The target, a bacterial DNA polymerase III sequence that may cover just one domain: MEVNDIVLFDHQLLLNRSNNIDYKEGIIKSTISLMNFLKKNDLLIGIDPFNEDGSIKENIVIRKSNVTDEGFQLFVKPVNNWWNALDRGTPPEKVTILENGLKKILAAKK

The starting binder, a nanobody: QVQLVESGGGLVQAEGSLRLSCLVSGDVNPLDAMGWYRQAPGKQREFVARILPFGVTEYADSVRGRFTISKDNSKKTLYLQMGSLQPEDTAVYYCRLESTYDYWGQGTQVTVSS

The predicted pose of the binder on its target:
Amino acid sequence: MEVNDIVLFDHQLLLNRSNNIDYKEGIIKSTISLMNFLKKNDLLIGIDPFNEDGSIKENIVIRKSNVTDEGFQLFVKPVNNWWNALDRGTPPEKVTILENGLKKILAAKK
Amino acid sequence: QVQLVESGGGLVQAEGSLRLSCLVSGDVNPLDAMGWYRQAPGKQREFVARILPFGVTEYADSVRGRFTISKDNSKKTLYLQMGSLQPEDTAVYYCRLESTYDYWGQGTQVTVSS
């Protein structure tokens, strides 16, 4: 029976999909950007995707319970929009789509 | 509830070309991998080509240089351009979406006559 705490992001599942080095680098860079964004904006609950030395953890799994309501809303659409942009050539460090998405989510709460 | 529908198969002469399409319905994660597999009568289903994020493509050695995989995210469509077709390319071609779950289409027949 599946638990109601759905998986939103699984780094190892994505990373292990292919041994192609360009693919793996893309997954790693995009994961770093996403985890930095989530942590910087206080969207994570009970999880820290970074080791003490600042490197990203190898086994990151983000579940619904690991994000605030706003973090969950970000995964509903803005994260997918951002992933599409990366697929089309947007540099992984450019998180403008995520920033704009969060602004809209926060504004809607008022 | 993802569904995959293949089209574009048919009968073609050796050295000919065909373009297969796979229309995806439902919600698709942009990081999912999409690909083509084929199964000839009495044989196991085999990998043909796969497209991953960041412009990465992978091909079986038997089709490299002859087949080209591509996708159009706005149309939710995966393509396989098949050139220099040979009788041994005869098979049912299946579209696959590699997500949290594996999704498969029902297949489209490609028959290459000598």

Residues are numbered sequentially along each chain, without an antibody numbering scheme. Every structure and binding effect here is a prediction, and nothing has been measured.

The site is mostly helical. The binder's CDR1 loop sets Pro30 and Leu31 against the target's Leu14, Asn80, Trp83 and Asn84. Its CDR2 loop covers the target's Tyr23, Gly26, Ile27 and Leu86, with polar links to Arg17, Ser18 and Asp87. Each round makes swaps in the current lead, the best binder so far, and is compared with it.

Is changing Glu58 to His, Ser99 to Trp and Tyr101 to Asn harmful or helpful? Very harmful, the prediction suggests. Glu58, in CDR2, hydrogen-bonds to the target's Ser18. In CDR3, Ser99 only grazes the target's Arg17, and Tyr101 has no consistent partner. The variant cannot be placed reliably on the target. Losing the acidic hydrogen-bond acceptor or adding a bulky ring could be responsible, but the effects cannot be separated.

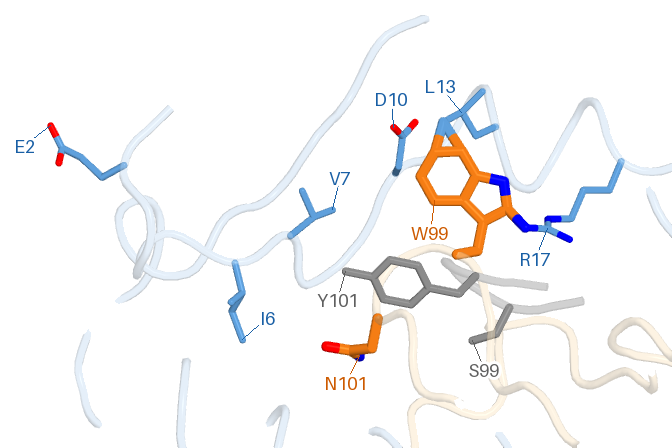
Ser99 to Trp and Tyr101 to Asn near the target's Val7, Leu13 and Arg17, with old side chains gray, new ones orange and target residues blue. These views use one predicted model apiece and draw its polar contacts as dashes; the text counts only contacts that most of the models share.

Could Ser99 to Asp weaken the interaction with the target? Yes, it is predicted to. An acid near the target's Arg17 looks like a chance for a salt bridge, yet Asp99 finds no lasting partner, and the binder's Ala33 also loses touch with that arginine. A nearby opposite charge does not guarantee a pairing.

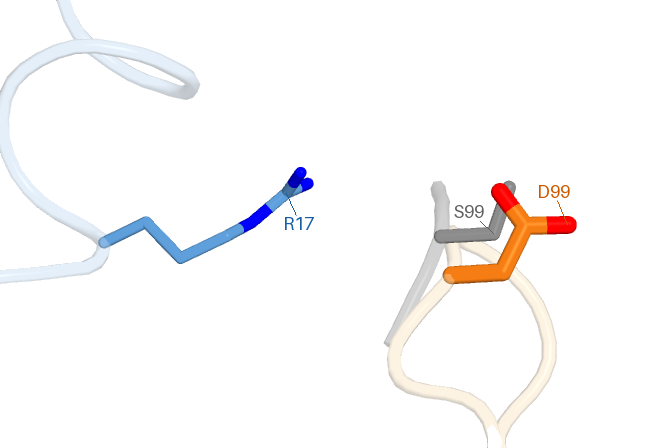
Ser99 to Asp beside the target's Arg17.

Does combining Val56 to Trp, Glu58 to Leu and Ser99 to Asn help or hurt? It is expected to hurt badly. Val56, in CDR2, rests against the target's Asn20, Asp22 and Tyr23, and after the swaps no dependable binding position emerges. Tryptophan may be too large there, and leucine's side chain cannot replace Glu58's hydrogen bond to the target's Ser18, though neither explanation is tested alone.

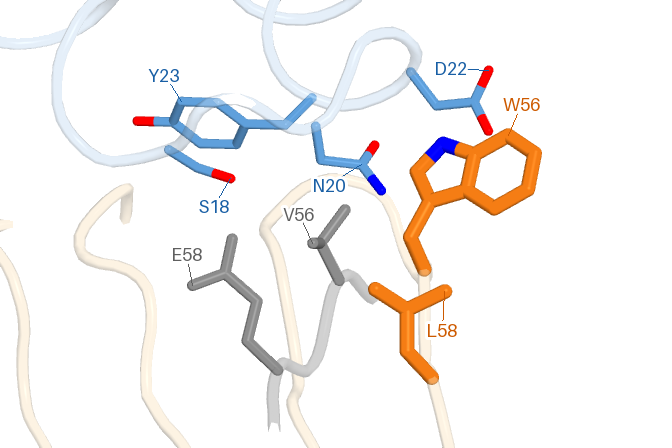
Val56 to Trp and Glu58 to Leu by the target's Ser18, Asn20, Asp22 and Tyr23.

Is the set of Val56 to Leu, Ser99 to Arg and Tyr101 to Asp harmful or helpful? Harmful, in the model. Leu56 keeps the target's Asp22 and Tyr23 but lets go of Asn20. Arg99 merely brushes the target's Leu13 and Arg17, bringing like charges close, and Asp101 stays as unengaged as the tyrosine. The new charges appear to buy nothing.

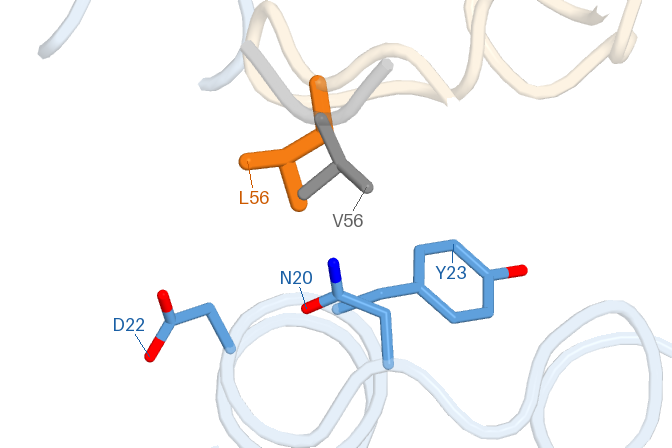
Val56 to Leu with the target's Asn20, Asp22 and Tyr23.

Could Ala33 to Tyr with Leu52 to Thr weaken the interaction? Yes, the predicted loss is large. Ala33 in CDR1 and Leu52 in CDR2 both lie against the target's Arg17, with Leu52 also reaching Ser18 and Tyr23. The variant's placement is too uncertain to read. Tyrosine may crowd the arginine, while the shorter, polar threonine offers less hydrophobic surface.

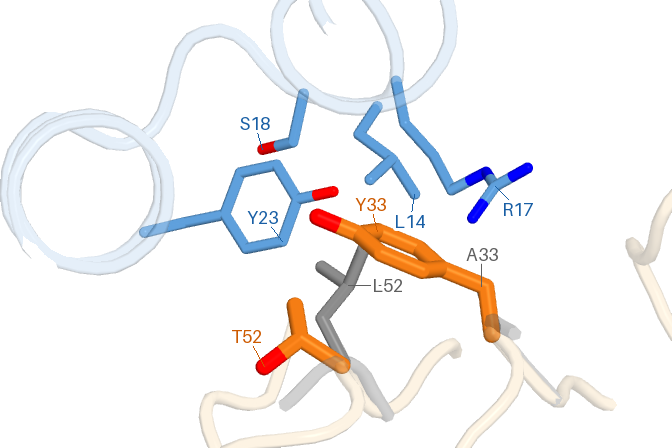
Ala33 to Tyr and Leu52 to Thr, overlaid on the earlier pose, near the target's Leu14, Arg17, Ser18 and Tyr23.

Does Ala33 to Pro with Val56 to Lys help or hurt? It hurts the predicted binding severely, again leaving no trustworthy arrangement. Proline removes a backbone NH and constrains the chain beside the target's Arg17. Lysine could in principle pair with the target's Asp22, but it replaces a compact hydrophobic group next to Tyr23. Either swap might be the cause.

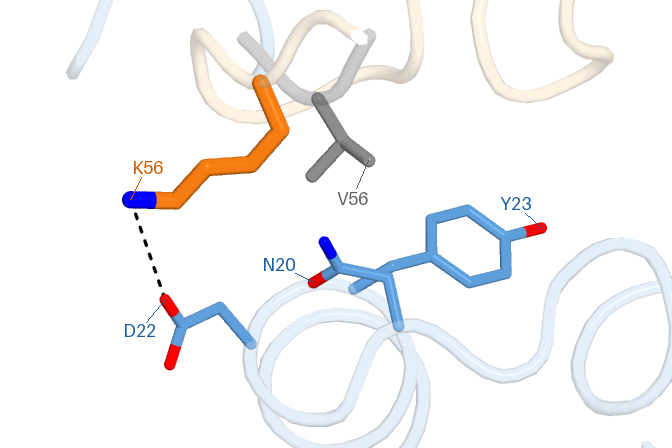
Val56 to Lys near the target's Asn20, Asp22 and Tyr23.

Is Leu31 to Ile harmful or helpful? Helpful, by the prediction. Ile31 preserves the leucine's contacts with the target's Leu14 and Trp83, along with its backbone hydrogen bond to Arg17, and adds Ile27. The two side chains are the same size, so branching closer to the backbone probably suits this hydrophobic patch better. The variant becomes the current lead.

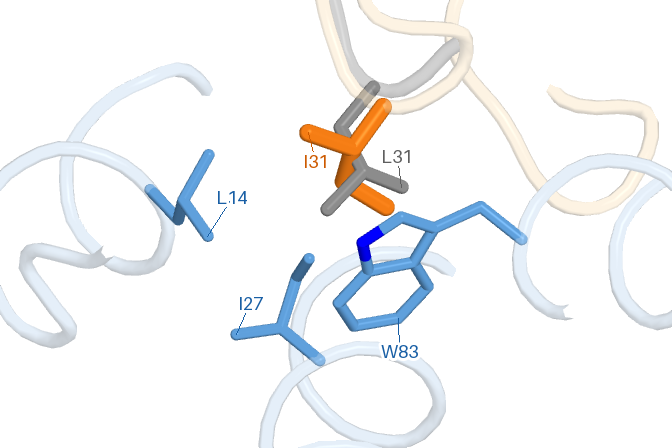
Leu31 to Ile among the target's Leu14, Ile27 and Trp83.

Could Val28 to Lys, Ile31 to Tyr and Glu98 to Leu weaken the interaction? Yes, they are expected to weaken it greatly. Tyr31 reaches the target's Phe9 and keeps Leu14 and Trp83, but gives up Ile27 and the backbone bond to Arg17. Lys28 loses valine's faint touch on the target's Asn80, while Leu98 holds Arg17 as the glutamate did. The binder's Pro30 also leaves the target's Asn84, and its Arg50 no longer bonds to the Arg17 backbone. The large ring may be displacing its neighbors.

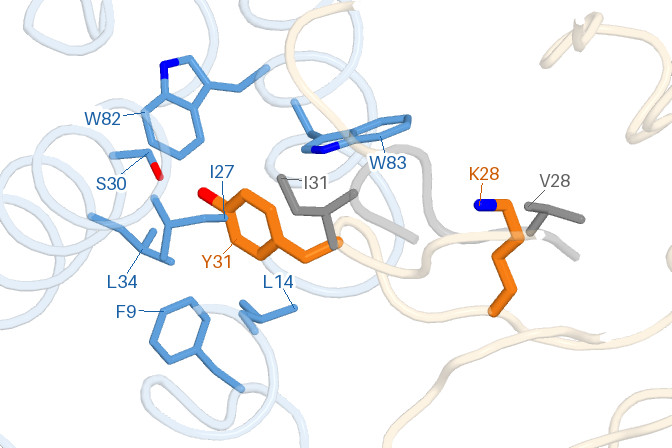
Ile31 to Tyr and Val28 to Lys, with the target's Phe9, Leu14, Ile27 and Trp83.

Does Leu52 to Met with Phe54 to Met help or hurt? It should hurt a great deal, according to the model, which finds no convincing fit. Both original CDR2 side chains lean on the target's Tyr23, and Phe54 also covers Gly26, Ile27 and Leu86. Methionines are hydrophobic too, but these flexible chains may define the surface less well.

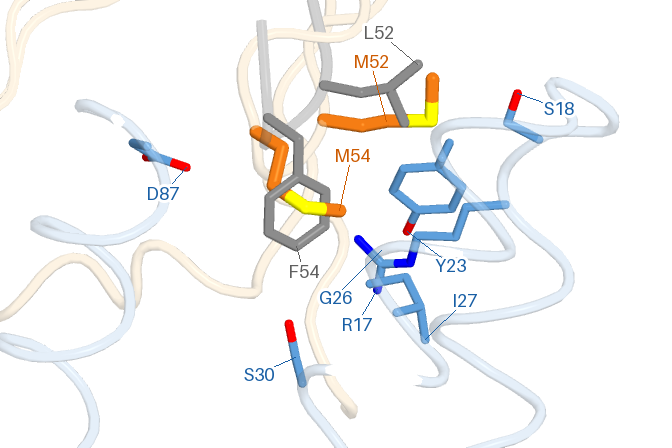
Leu52 to Met and Phe54 to Met near the target's Arg17, Tyr23, Gly26 and Ile27.

Is Phe54 to Met alone harmful or helpful? Harmful, it appears from the prediction, though less so than the pair. Met54 retains the target's Tyr23, Gly26 and Ile27 and the backbone bond to Asp87, but misses Leu86. The binder's Ile31 slips off the target's Ile27, and its Ala33 and Leu52 off Arg17. A new hydrogen bond from framework Asn73 to the target's Asn84 evidently does not compensate.

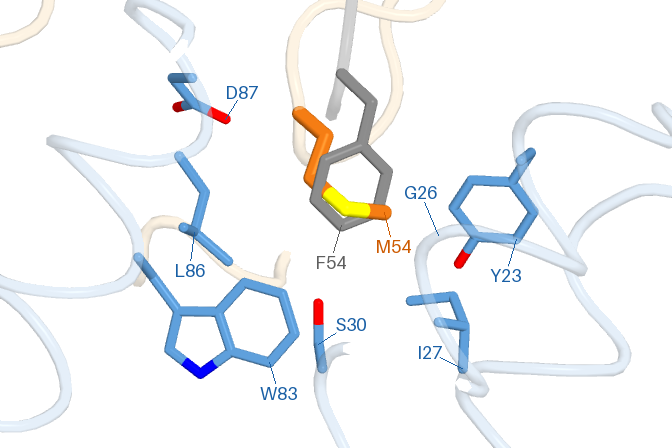
Phe54 to Met amid the target's Tyr23, Gly26, Ile27, Leu86 and Asp87.

Could Phe54 to Leu, Gly55 to Arg and Thr100 to Leu weaken the interaction? Unlikely; predicted binding stays similar. Leu54 trades the target's Tyr23 for Trp83 and, unlike methionine, keeps Leu86. Arg55 settles against the target's Asp87 and Arg88, and Leu100 exchanges a glancing touch on Leu13 for contact with Val7. The binder's Asn29 and Ser99 gain hydrogen bonds, while its Ile31, Ala33 and Leu52 each give up some contact. Gains and losses seem to cancel, so the swaps are not kept.

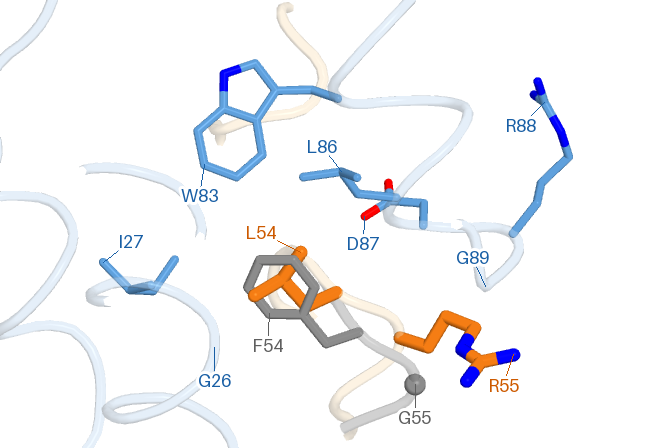
Phe54 to Leu and Gly55 to Arg by the target's Ile27, Trp83, Leu86, Asp87 and Arg88.

Does Asn29 to Phe help or hurt? It is predicted to hurt. In CDR1, Asn29 skims the target's Asn80 and Trp83. Phe29 sits more firmly against Asn80, and the binder's Ser99 gains a backbone hydrogen bond to the target's Arg17. These contacts do not explain the decline.

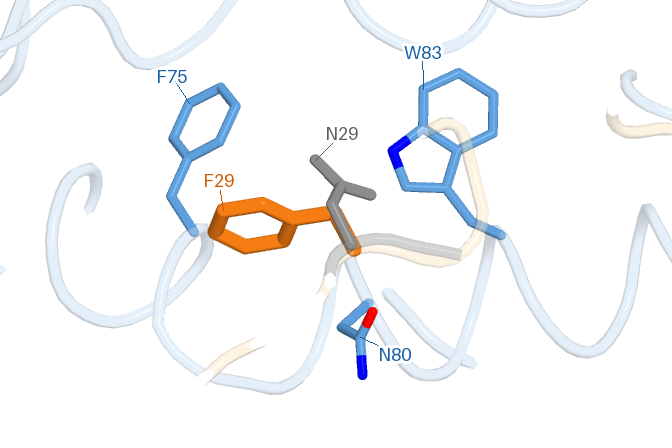
Asn29 to Phe near the target's Phe75, Asn80 and Trp83.

Is combining Ile31 to Met, Asp32 to Tyr and Val56 to Gln harmful or helpful? Very harmful, as modelled. Met31, like the earlier tyrosine, reaches the target's Phe9 instead of Ile27, though it keeps the backbone bond to Arg17. Tyr32 only brushes the target's Arg17 and Asn80, and Gln56 retains Tyr23 but loses Asn20. The binder's Pro30 and Leu52 shed contacts while its Phe54 and Ser99 gain some. Extra length at position 31 again accompanies a poor result, without being isolated as its cause.

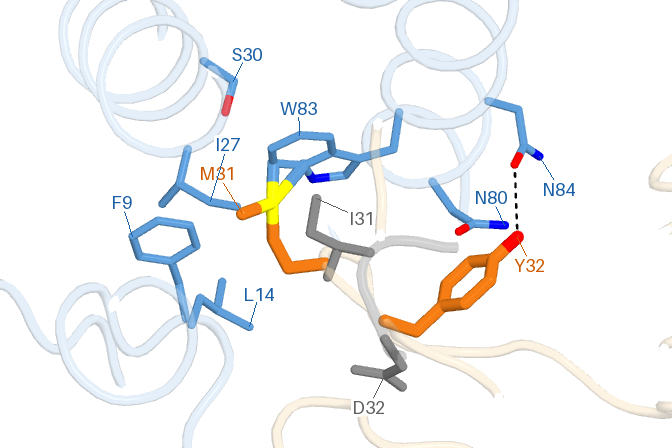
Ile31 to Met and Asp32 to Tyr, with the target's Phe9, Leu14, Ile27, Asn80 and Trp83.

Could Asn29 to Phe, Phe54 to Leu and Thr100 to Leu weaken the interaction? Unlikely; the prediction is that they strengthen it. Leu54 leaves the target's Tyr23 to nestle among Gly26, Ile27, Trp83 and Leu86, still bonded through its backbone to Asp87. Leu100 meets the target's Val7, and Phe29 just grazes Asn80. The binder's Ile31, Ala33 and Leu52 lose the target's Ile27, Arg17 and Ser18, respectively.

The leucines plausibly suit their hydrophobic neighbors, but they gave no net gain alongside Arg55, and Phe29 was unfavorable alone. Credit therefore belongs to the combination, and all three swaps enter the current lead.

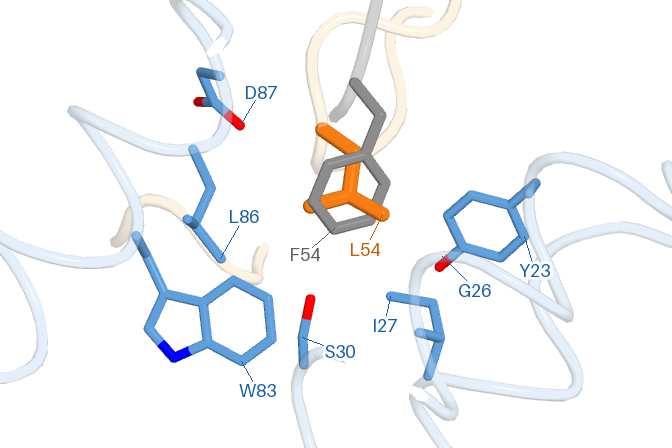
Phe54 to Leu among the target's Tyr23, Gly26, Ile27, Trp83 and Leu86.

Does Arg50 to Lys with Leu52 to Ile help or hurt? It is expected to help. Both CDR2 swaps preserve the chemistry: Lys50 still hydrogen-bonds to the backbone of the target's Arg17, and Ile52 still lies against Arg17 and Tyr23. Meanwhile the binder's Leu54 picks up the target's Tyr23 as Val56 releases it. A subtly better seating of the loop may be the reason. Both swaps are carried into the current lead.

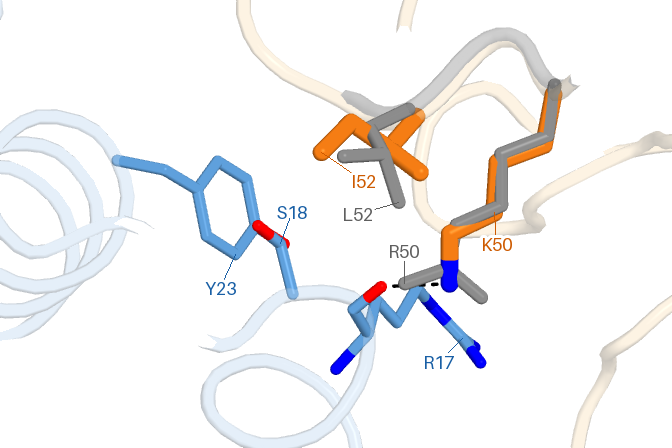
Arg50 to Lys and Leu52 to Ile beside the target's Arg17, Ser18 and Tyr23.

Is Glu58 to Arg harmful or helpful? Strongly harmful, the prediction indicates. The hydrogen bond to the target's Ser18 disappears, Arg58 finds no replacement, and the binder shifts. Its Lys50 loses the backbone of the target's Arg17, and its Pro30 loses Asn80 and Asn84. Glu58 thus seems to help position the whole binder, which fits the poor predictions for the variants carrying histidine or leucine here.

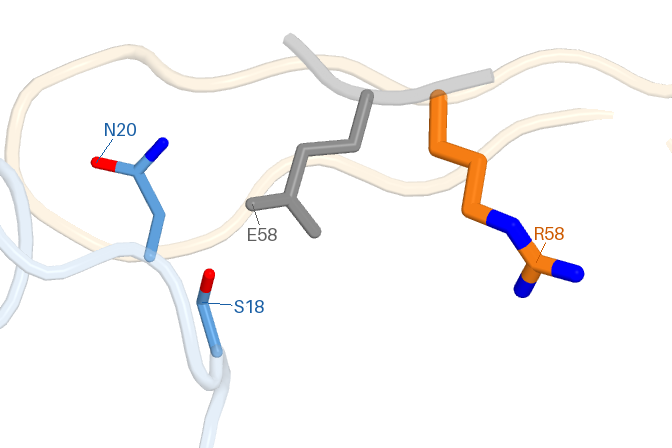
Glu58 to Arg near the target's Ser18 and Asn20.

Could Pro30 to Arg, Ala33 to Val and Gly55 to Phe weaken the interaction? Yes, the modelled weakening is severe, with no credible docking. Pro30 fits against the target's Asn80, Trp83 and Asn84, Ala33 lies just within reach of Arg17, and Gly55 bonds through its backbone to Asp87. Every swap adds bulk, and replacing proline or glycine also changes a loop's preferred shape, so the cause remains open.

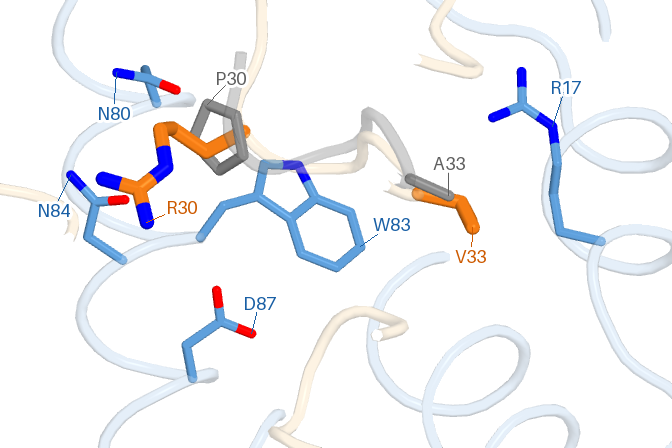
Pro30 to Arg and Ala33 to Val near the target's Arg17, Asn80, Trp83 and Asn84.

Does Pro30 to Ser with Leu100 to Thr help or hurt? It hurts markedly in the prediction. Ser30 keeps the target's Trp83 and forms a backbone hydrogen bond to Asn80, but loses Asn84. Thr100 still meets the target's Val7. The binder's Val28 gains a backbone bond to the target's Asn80, and its Phe29 reaches Ile6 and Leu8. These additions suggest a rearranged CDR1, perhaps freed by losing proline, although the swap at position 100 may also matter.

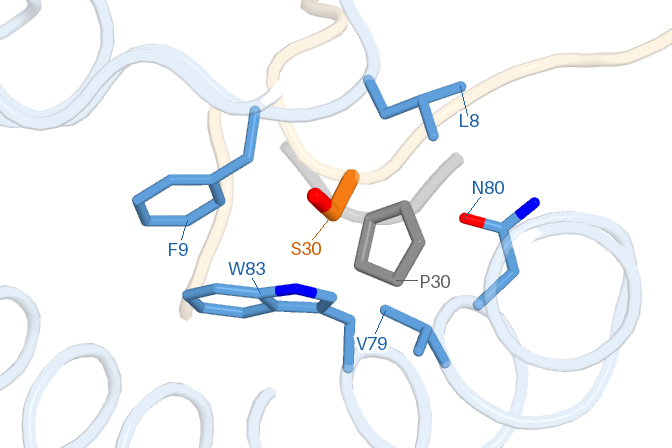
Pro30 to Ser, with the old binder overlaid on the new pose, near the target's Leu8, Asn80 and Trp83.

The best design overall carries Asn29 to Phe, Leu31 to Ile, Arg50 to Lys, Leu52 to Ile, Phe54 to Leu and Thr100 to Leu. It is predicted to bind far better than the starting nanobody, with a confidently modelled interface.

Its sequence: QVQLVESGGGLVQAEGSLRLSCLVSGDVFPIDAMGWYRQAPGKQREFVAKIIPLGVTEYADSVRGRFTISKDNSKKTLYLQMGSLQPEDTAVYYCRLESLYDYWGQGTQVTVSS

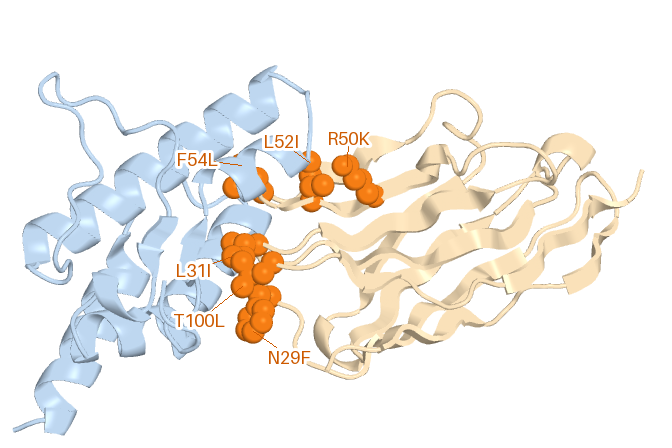
The final complex, with the target pale blue, the binder pale orange and side chains that differ from the start as orange spheres.

The predictions favor compact hydrophobic side chains at the heart of this interface. The binder's Pro30 and Ile31 cover the target's Trp83 and its neighbors, Ile52 and Pro53 meet Arg17 and Tyr23, and Leu54 occupies the patch formed by Tyr23, Gly26, Ile27, Trp83 and Leu86. At the edge, Leu100 reaches the target's Val7, though its benefit, like Phe29's, is seen only in combination.

They also favor keeping the polar anchors: Glu58 for the target's Ser18, Lys50 for the backbone of Arg17, and backbone bonds from binder positions 31 and 98 to Arg17 and from 54 and 55 to Asp87. The single swaps argue against Arg58, Met54 and Asp99, and against Phe29 without its companions. Less directly, the combined swaps discourage replacing Pro30 or enlarging positions 31, 33 and 56. On this surface, fit appears to matter more than added bulk or charge.